Target, a YCII-related domain-containing protein from Hymenobacter: MSLFAYLLQPAGGTLSCPEAAQAEAEILAAHFRHLQRLQVGHLLKLAGVGGQANFGMVLFEAESSAMAEAVMNADPLVSSGCMTAQCVPFQIVLQSMSTQLPNAA

Starting nanobody (VHH): QVQLVESGGGLVQPGGSLRLSCAASGSTSGILLTGWYRQAPGEQRESVASMSRFGSTYYADSVKGRFTISRDNAKNTVALQMNSLKPEDTAVYYCHAESFTSNGQVDYWGQGTQVTVSS

In silico complex, binder last:
């Protein structure tokens, strides 16, 4: 198992179809379910958003770069064309370990 | 949990304008869609306007060209500019958010604000 990251960025332009707002909401919900499948499978290490929610990051384990690319391409945000992404091998250079969680309750 | 607070309702004459505002707080990172619904006495609650996280909009046919939804991401607010108001727009207007949670998709509702259009 190796660590991979893909960064989600806006594809540029807006969808021009009717009901685009509802379609985008469904695509984003499907994206969250994709991340949940990685989480349940113990492959997801981190997923987050940056900026004003126009940038995303997914950090996960895969057996190969081919598998990692397949995971990225299966993300509904990527497959729908709402966002673009590039999958790269990732190596942690420095990580902080916290013994205390904010608002553990 | 997401808390939604509306403001800006009131009484206005036909042809007038109002601006509704909704402030969202709490766990807002999972929000998929925000918008406005309305309910007149004896009617079902209906979608008026909505905006996805990516900014695409929906408007009910009855309000197209008259109402404009907008968002201020820095303040976590969504607004509905209502122009050329008609008596038929009289209703309680509710802010709405659809959010993804660990237990699935959840709808959150504000308490509602009354809009009355009459001469």
């Amino acid at each position: 198992m190796s660590l991979f990251a893909y960064l989600l960025q806006p594809a540029g332009g807006t969808l021009s179809c009717p009901e685009a707002a509802q379609a985008e909401a469904e695509i984003l919900a499907a994206h969250f379910r994709h991340l949940q499948r990685l989480q349940v499978g113990h492959l997801l290490k981190l997923a987050g958003v940056g900026g004003q929610a126009n940038f995303g990051m997914v950090l996960f384990e895969a057996e190969s770069s081919a598998m990692a690319e397949a995971v990225m391409n299966a993300d509904p945000l990527v497959s729908s064309g709402c966002m673009t992404a590039q999958c790269v091998p990732f190596q942690i250079v420095l990580q902080s370990m916290s013994t205390q969680l904010p608002n553990a309750a | 949990q997401v808390q939604l607070v509306e403001s800006g309702g009131g009484l206005v004459q036909p042809g007038g304008s109002l601006r509704l505002s909704c402030a969202a707080s709490g766990s807002t990172s999972g929000i998929l869609l925000t918008g406005w619904y309305r309910q007149a006495p004896g009617e079902q609650r209906e979608s008026v306007a909505s905006m996805s996280r990516f900014g695409s909009t929906y408007y009910a046919d009855s309000v197209k060209g008259r109402f404009t939804i907008s968002r201020d991401n820095a303040k976590n607010t969504v607004a509905l500019q209502m122009n050329s108001l008609k008596p038929e727009d009289t209703a309680v207007y509710y802010c709405h958010a659809e959010s993804f949670t660990s237990n699935g998709q959840v709808d959150y509702w504000g308490q509602g604000t009354q809009v009355t259009v009459s001469s």

The site centred on a target helix bearing small and hydrophobic residues (A21, A25, L28, A29, F32) alongside polar E24, R33 and Q36. The binder's CDR2 met the start of this helix, CDR1 its middle and CDR3 its far end. Numbering is sequential along each chain rather than by an antibody scheme.

All structures and binding outcomes were computed, not measured. Each variant carried substitutions in the binder and was compared with its parent, the best design up to that point.

## Variant 1: Y58R+S102T

Y58R+S102T weakened predicted binding. Binder Y58 had only grazed target A21, and binder S102 target Q36. The variant could not be placed reliably, and such marginal contacts did not explain why.

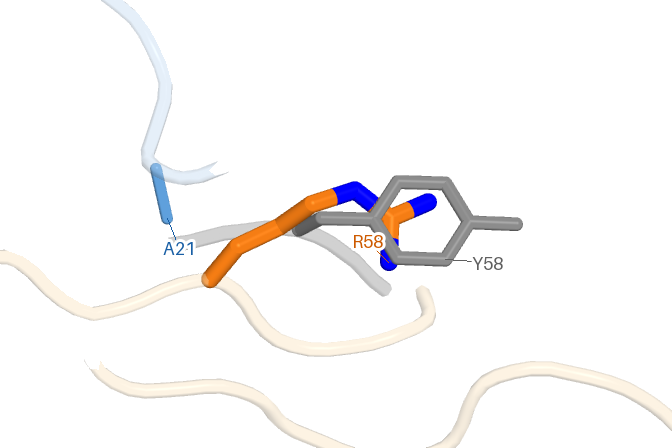
Y58R near target A21, with the old side chain in gray, the new in orange and the target in blue. In every panel, a dashed line is a polar contact in that particular model; the discussion ignores those that don't recur across predictions.

## Variant 2: S56G

S56G was predicted to be roughly neutral, and the parent was kept. Serine had rested against target A20 and hydrogen-bonded to target E24; glycine reached E24 through its backbone. A new main-chain bond between binder T57 and target A21 may have offset the missing side chain.

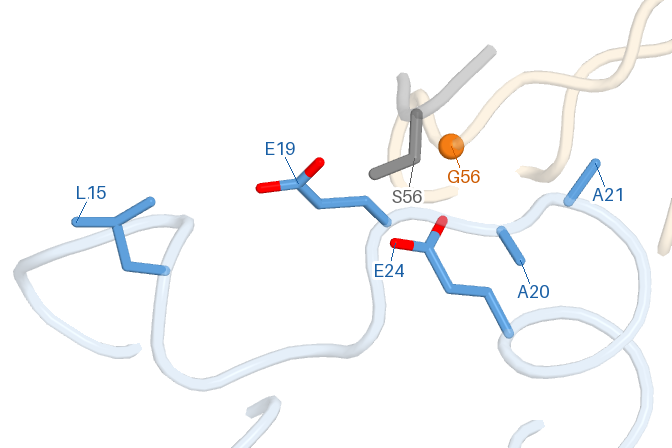
S56G among target E19, A20, A21 and E24.

## Variant 3: S29F+S56H

Engineered into the parent, S29F+S56H greatly loosened predicted binding, leaving no dependable model of the complex. Binder S29 had only skimmed target F32, whereas binder S56 had bonded to target E24. Histidine may have crowded that spot, although neither substitution was tested alone.

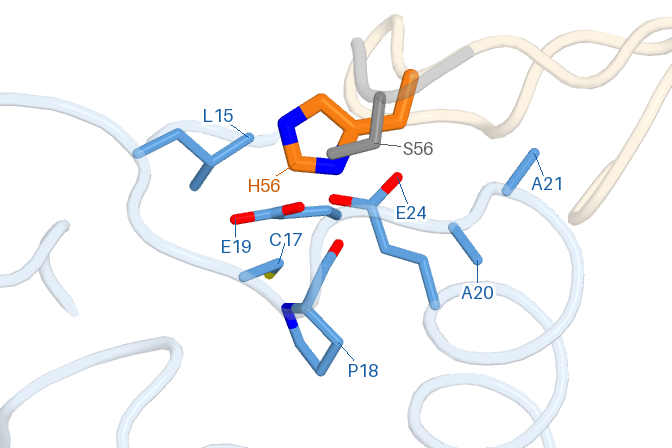
S56H beside target A20, A21 and E24.

## Variant 4: L33V+S52M+F100H+T101L

L33V+S52M+F100H+T101L sharply weakened predicted binding, and no credible pose emerged. Three substantial contacts were altered together: binder L33 on target A21 and A25, binder S52 on target A21 and E24, and binder F100 along the far end of the helix. No single cause could be assigned.

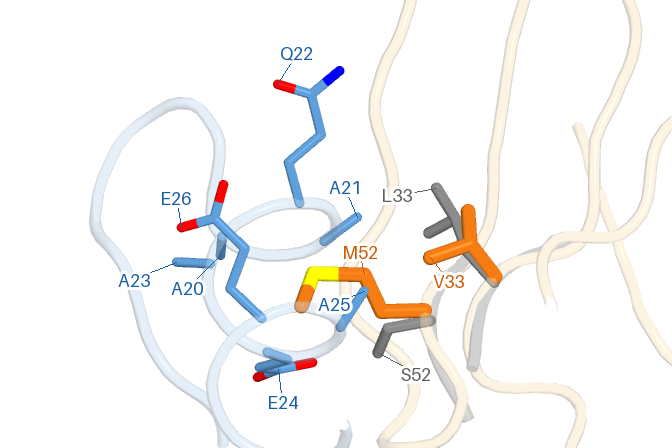
S52M and L33V laid onto the parent's pose, near target A21, E24 and A25.

## Variant 5: G30P+I31S+L32Q+G55P

G30P+I31S+L32Q+G55P was a major downgrade in predicted binding, with no reliable placement. Glutamine put a polar amide where binder L32 had covered target A25, L28, A29 and F32. The other positions made little contact, but exchanging flexible glycines for prolines may have distorted CDR1 and CDR2.

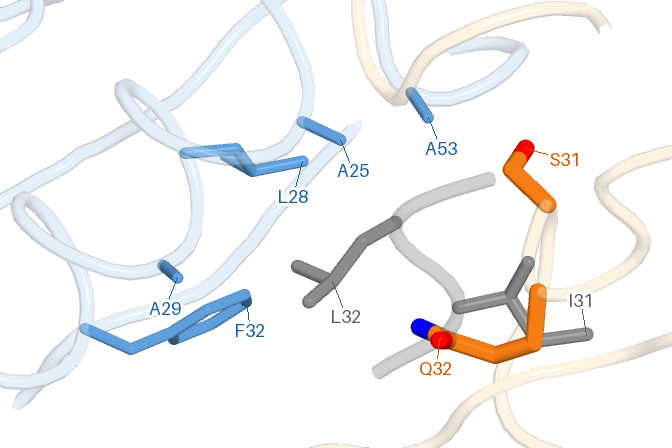
L32Q and I31S overlaid on the parent's pose, with target A25, L28, A29 and F32.

## Variant 6: F54L+F100M

Introduced into the parent, F54L+F100M tightened predicted binding and was carried forward. In CDR2, L54 stayed against target E24 but traded target L77 and M83 for L28 and C82. In CDR3, M100 kept target A29 and F32 while releasing R33 and Q36. Binder S56 also gained a backbone bond to target E24. The aliphatic side chains may have let the loops settle better, but their contributions were not separated.

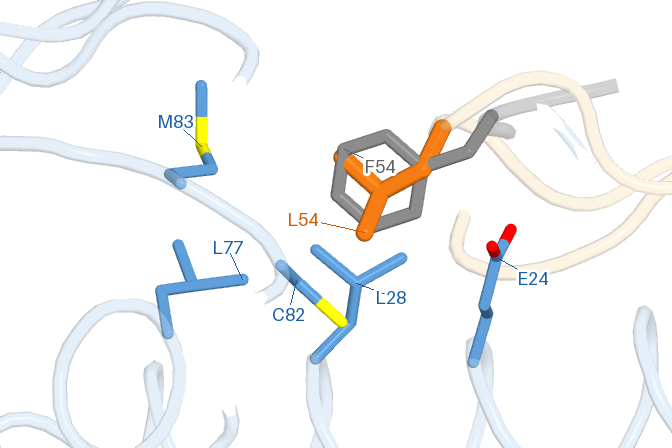
F54L among target E24, L28, L77, C82 and M83.

## Variant 7: S52Q

S52Q severely weakened predicted binding, and the binder's position became uncertain. Serine had sat against target A21 while bonding to target E24. Glutamine can also donate hydrogen bonds, so its greater length was the likelier problem.

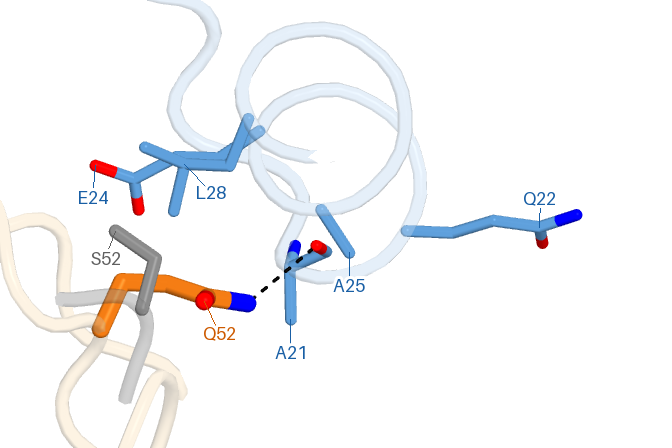
S52Q facing target A21, E24 and A25.

## Variant 8: S52A

S52A was a predicted upgrade and became the parent. Alanine gave up the hydroxyl's bond to target E24 but nestled against both A21 and E24. The backbones of binder R53 and L54 now bonded to that glutamate, while a few outlying contacts were lost. A methyl group apparently let the loop's main chain gather around the carboxylate.

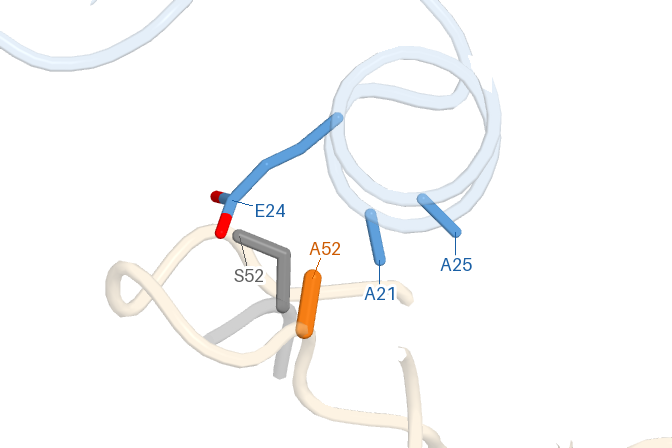
S52A against target A21, E24 and A25.

## Variant 9: L32M+L54F+G55A+S56R

Built into the parent, L32M+L54F+G55A+S56R drastically loosened predicted binding and gave no trustworthy pose. Three substitutions fell in the loop around target E24, to which binder L54 and S56 had both bonded. Added bulk there was a plausible cause.

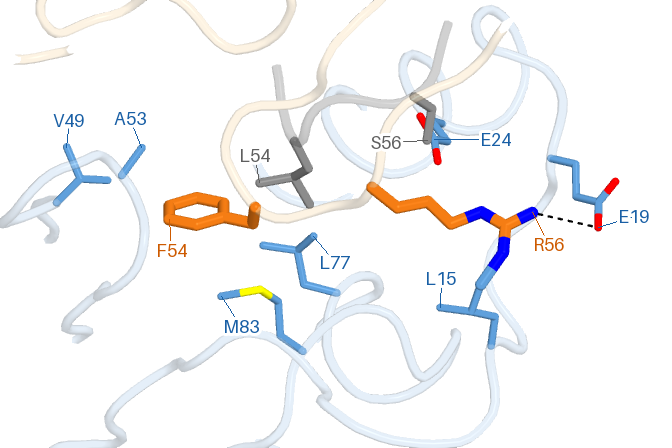
L54F and S56R with target E19, E24, L77 and M83.

## Variant 10: L32M

L32M alone weakened predicted binding. Methionine retained leucine's contacts with target A25, L28 and A29 but lost target F32. This suggested that shape mattered here as well as hydrophobicity.

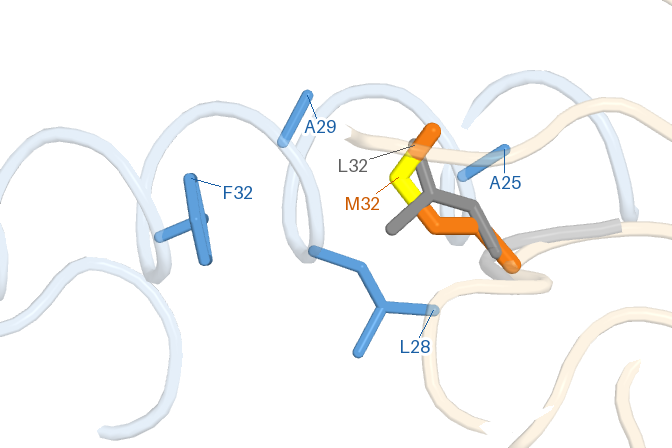
L32M over target A25, L28, A29 and F32.

## Variant 11: L32G+E98Y

L32G+E98Y was a steep downgrade in predicted binding, without a convincing model of the complex. Glycine removed the side chain covering the helix's hydrophobic middle, whereas binder E98 had merely brushed target Q22. Loss of the leucine was the likelier cause, though it was not isolated.

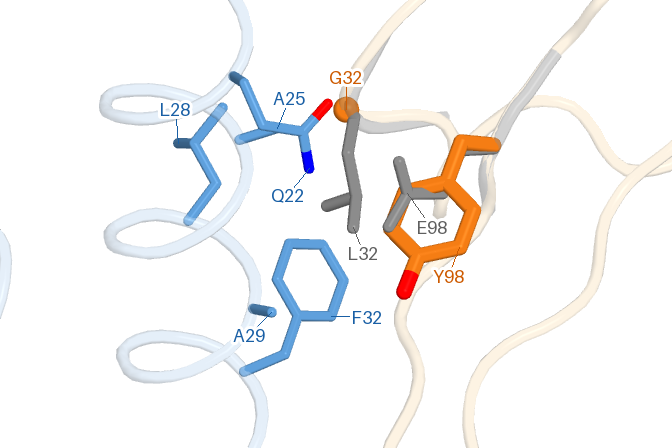
L32G and E98Y laid onto the parent's pose, near target Q22, L28, A29 and F32.

## Variant 12: L32M+L54D+E98D+T101S

Added to the parent, L32M+L54D+E98D+T101S greatly loosened predicted binding, and the pose was unresolved. Binder L54 had lain against target E24 and L28, where aspartate would probably repel the glutamate and forfeit hydrophobic contact. L32M had already been unfavorable alone, and the two conservative CDR3 changes may also have contributed.

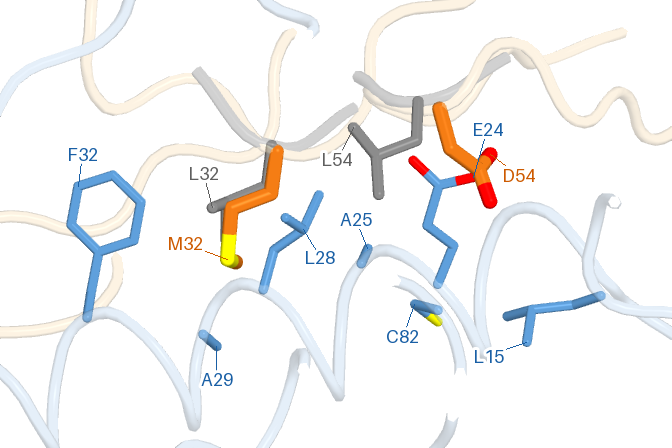
L54D and L32M overlaid on the parent's pose, with target E24, L28 and F32.

## Variant 13: L32I+M100F

L32I+M100F weakened predicted binding. Isoleucine touched the same target residues as leucine, and phenylalanine regained target R33 and Q36. The contacts therefore did not account for the decline.

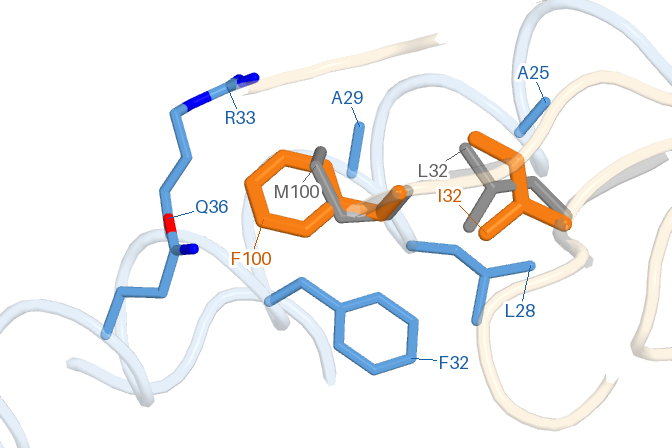
L32I and M100F along target L28, A29, F32, R33 and Q36.

## Variant 14: S56R

S56R was a large predicted downgrade, with no reliable placement. Serine had fitted against target A20 and E24, bonding to the latter through both side chain and backbone. Arginine's bulk apparently outweighed any attraction to the nearby acidic residues.

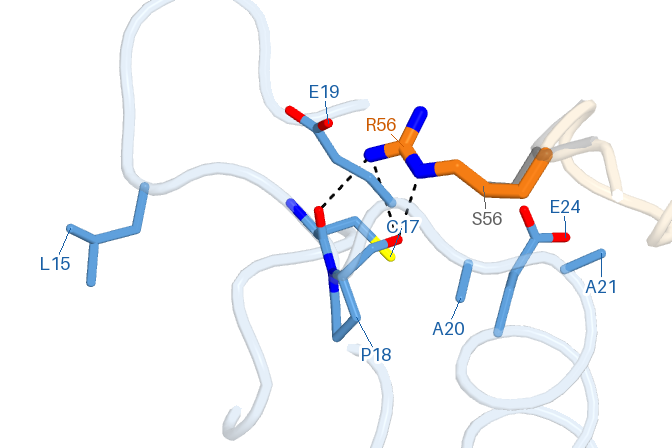
S56R beside target E19, A20, A21 and E24.

## Variant 15: G30S+S56L

Engineered into the parent, G30S+S56L sharply loosened predicted binding and left the pose uncertain. Binder G30 had scarcely reached target F32. Leucine at binder position 56 removed the hydroxyl bonded to target E24 and added bulk, again suggesting crowding, although G30S could not be excluded.

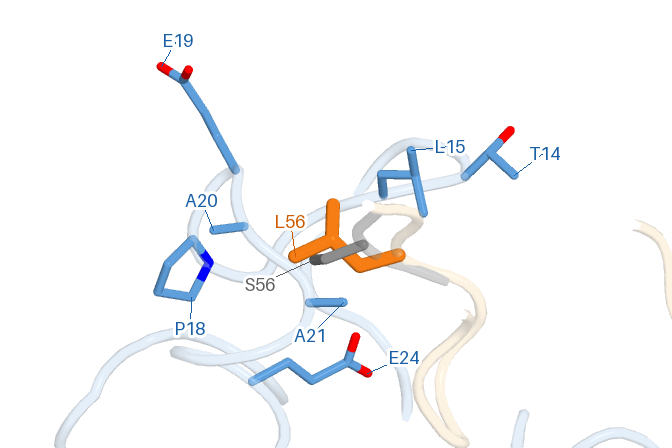
S56L near target A20, A21 and E24.

## Variant 16: S29W+S56G+Y58D+S102G

S29W+S56G+Y58D+S102G strengthened predicted binding and was carried forward. Binder W29 leaned on target F32, which serine had only grazed. Binder D58, replacing a loosely engaged tyrosine, met target A20 and bonded to the backbone of target A21 and Q22. Aspartate suits the start of a helix, where backbone amides are exposed.

Binder G56 kept its backbone bond to target E24, and binder T57 gained one to target A21. Binder G102 stayed peripheral, while binder L32 and L33 lost some packing. No substitution could be credited individually, and S56G alone had been about neutral in an earlier parent.

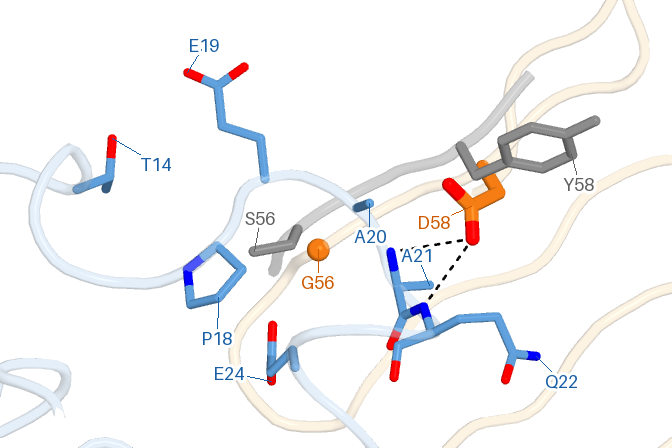
S56G and Y58D with target A20, A21, Q22 and E24.

## Variant 17: G102P

G102P was essentially neutral for predicted binding and was not retained. Proline, like glycine, only skirted target Q36. Binder N73 lost its bond to the backbone of target Q52, at no evident cost.

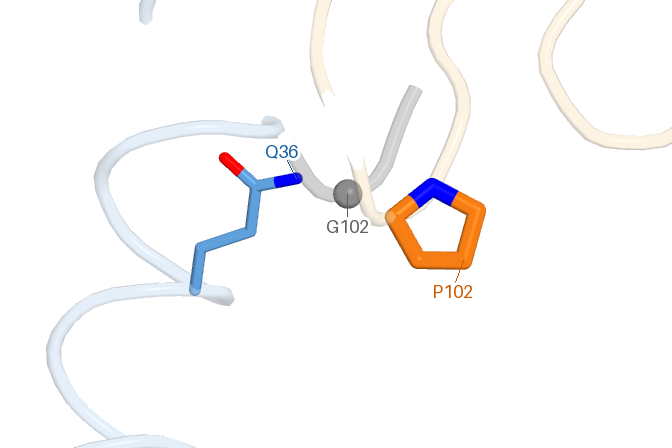
G102P near target Q36.

## Variant 18: G56R

Introduced into the parent, G56R greatly loosened predicted binding. Arginine kept the backbone bond to target E24, bonded to the backbone of target P18 and lay against target E19, A21 and E24. However, binder G55 and T57 lost backbone bonds to target E24 and E19, respectively, and binder L54 left target L28. Accommodating arginine seemingly disturbed the loop more than its new contacts repaid.

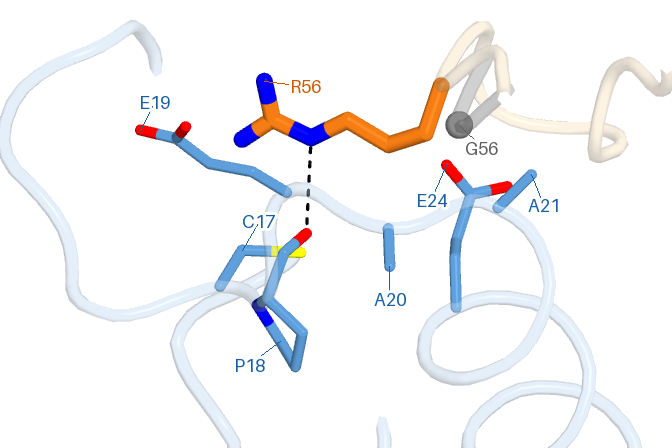
G56R among target P18, E19, A21 and E24.

## Final design

Variant 16 was the best overall, carrying S29W+S52A+F54L+S56G+Y58D+F100M+S102G relative to the start. Its predicted binding was far better than the starting design's, and its interface was modelled with moderate confidence.

Final sequence: QVQLVESGGGLVQPGGSLRLSCAASGSTWGILLTGWYRQAPGEQRESVASMARLGGTDYADSVKGRFTISRDNAKNTVALQMNSLKPEDTAVYYCHAESMTGNGQVDYWGQGTQVTVSS

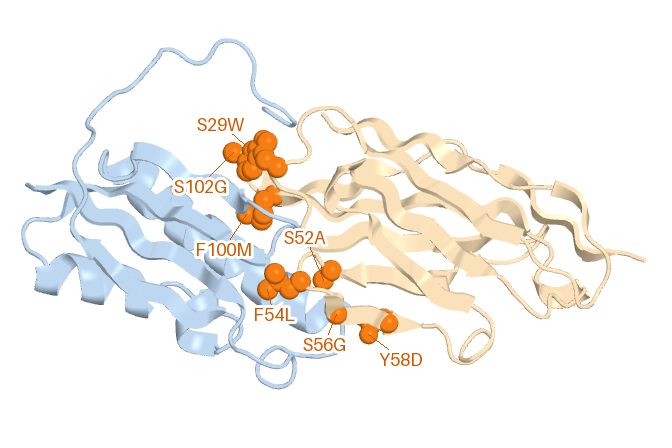
The final complex, with the target in pale blue, the binder in pale orange and side chains changed from the start as orange spheres.

## What the target favored

The predictions favored a compact CDR2 that held target E24 through the backbone of binder residues 53 to 56. This called for small side chains: alanine at binder position 52, and glycine or serine at 56. In the best design, binder L54 covered target L28, while binder T57 and D58 bonded to the target backbone around the start of the helix.

Farther along, the predictions favored hydrophobic cover for target A25, L28, A29 and F32, supplied by binder L32 together with L33, W29 and M100. Support for binder W29, L54, D58 and M100 came only from combined substitutions.

The changes to avoid were long side chains at binder positions 52 and 56, even arginine with its complementary charge, and replacement of binder L32, since every variant lacking that leucine was predicted to bind more weakly than its parent.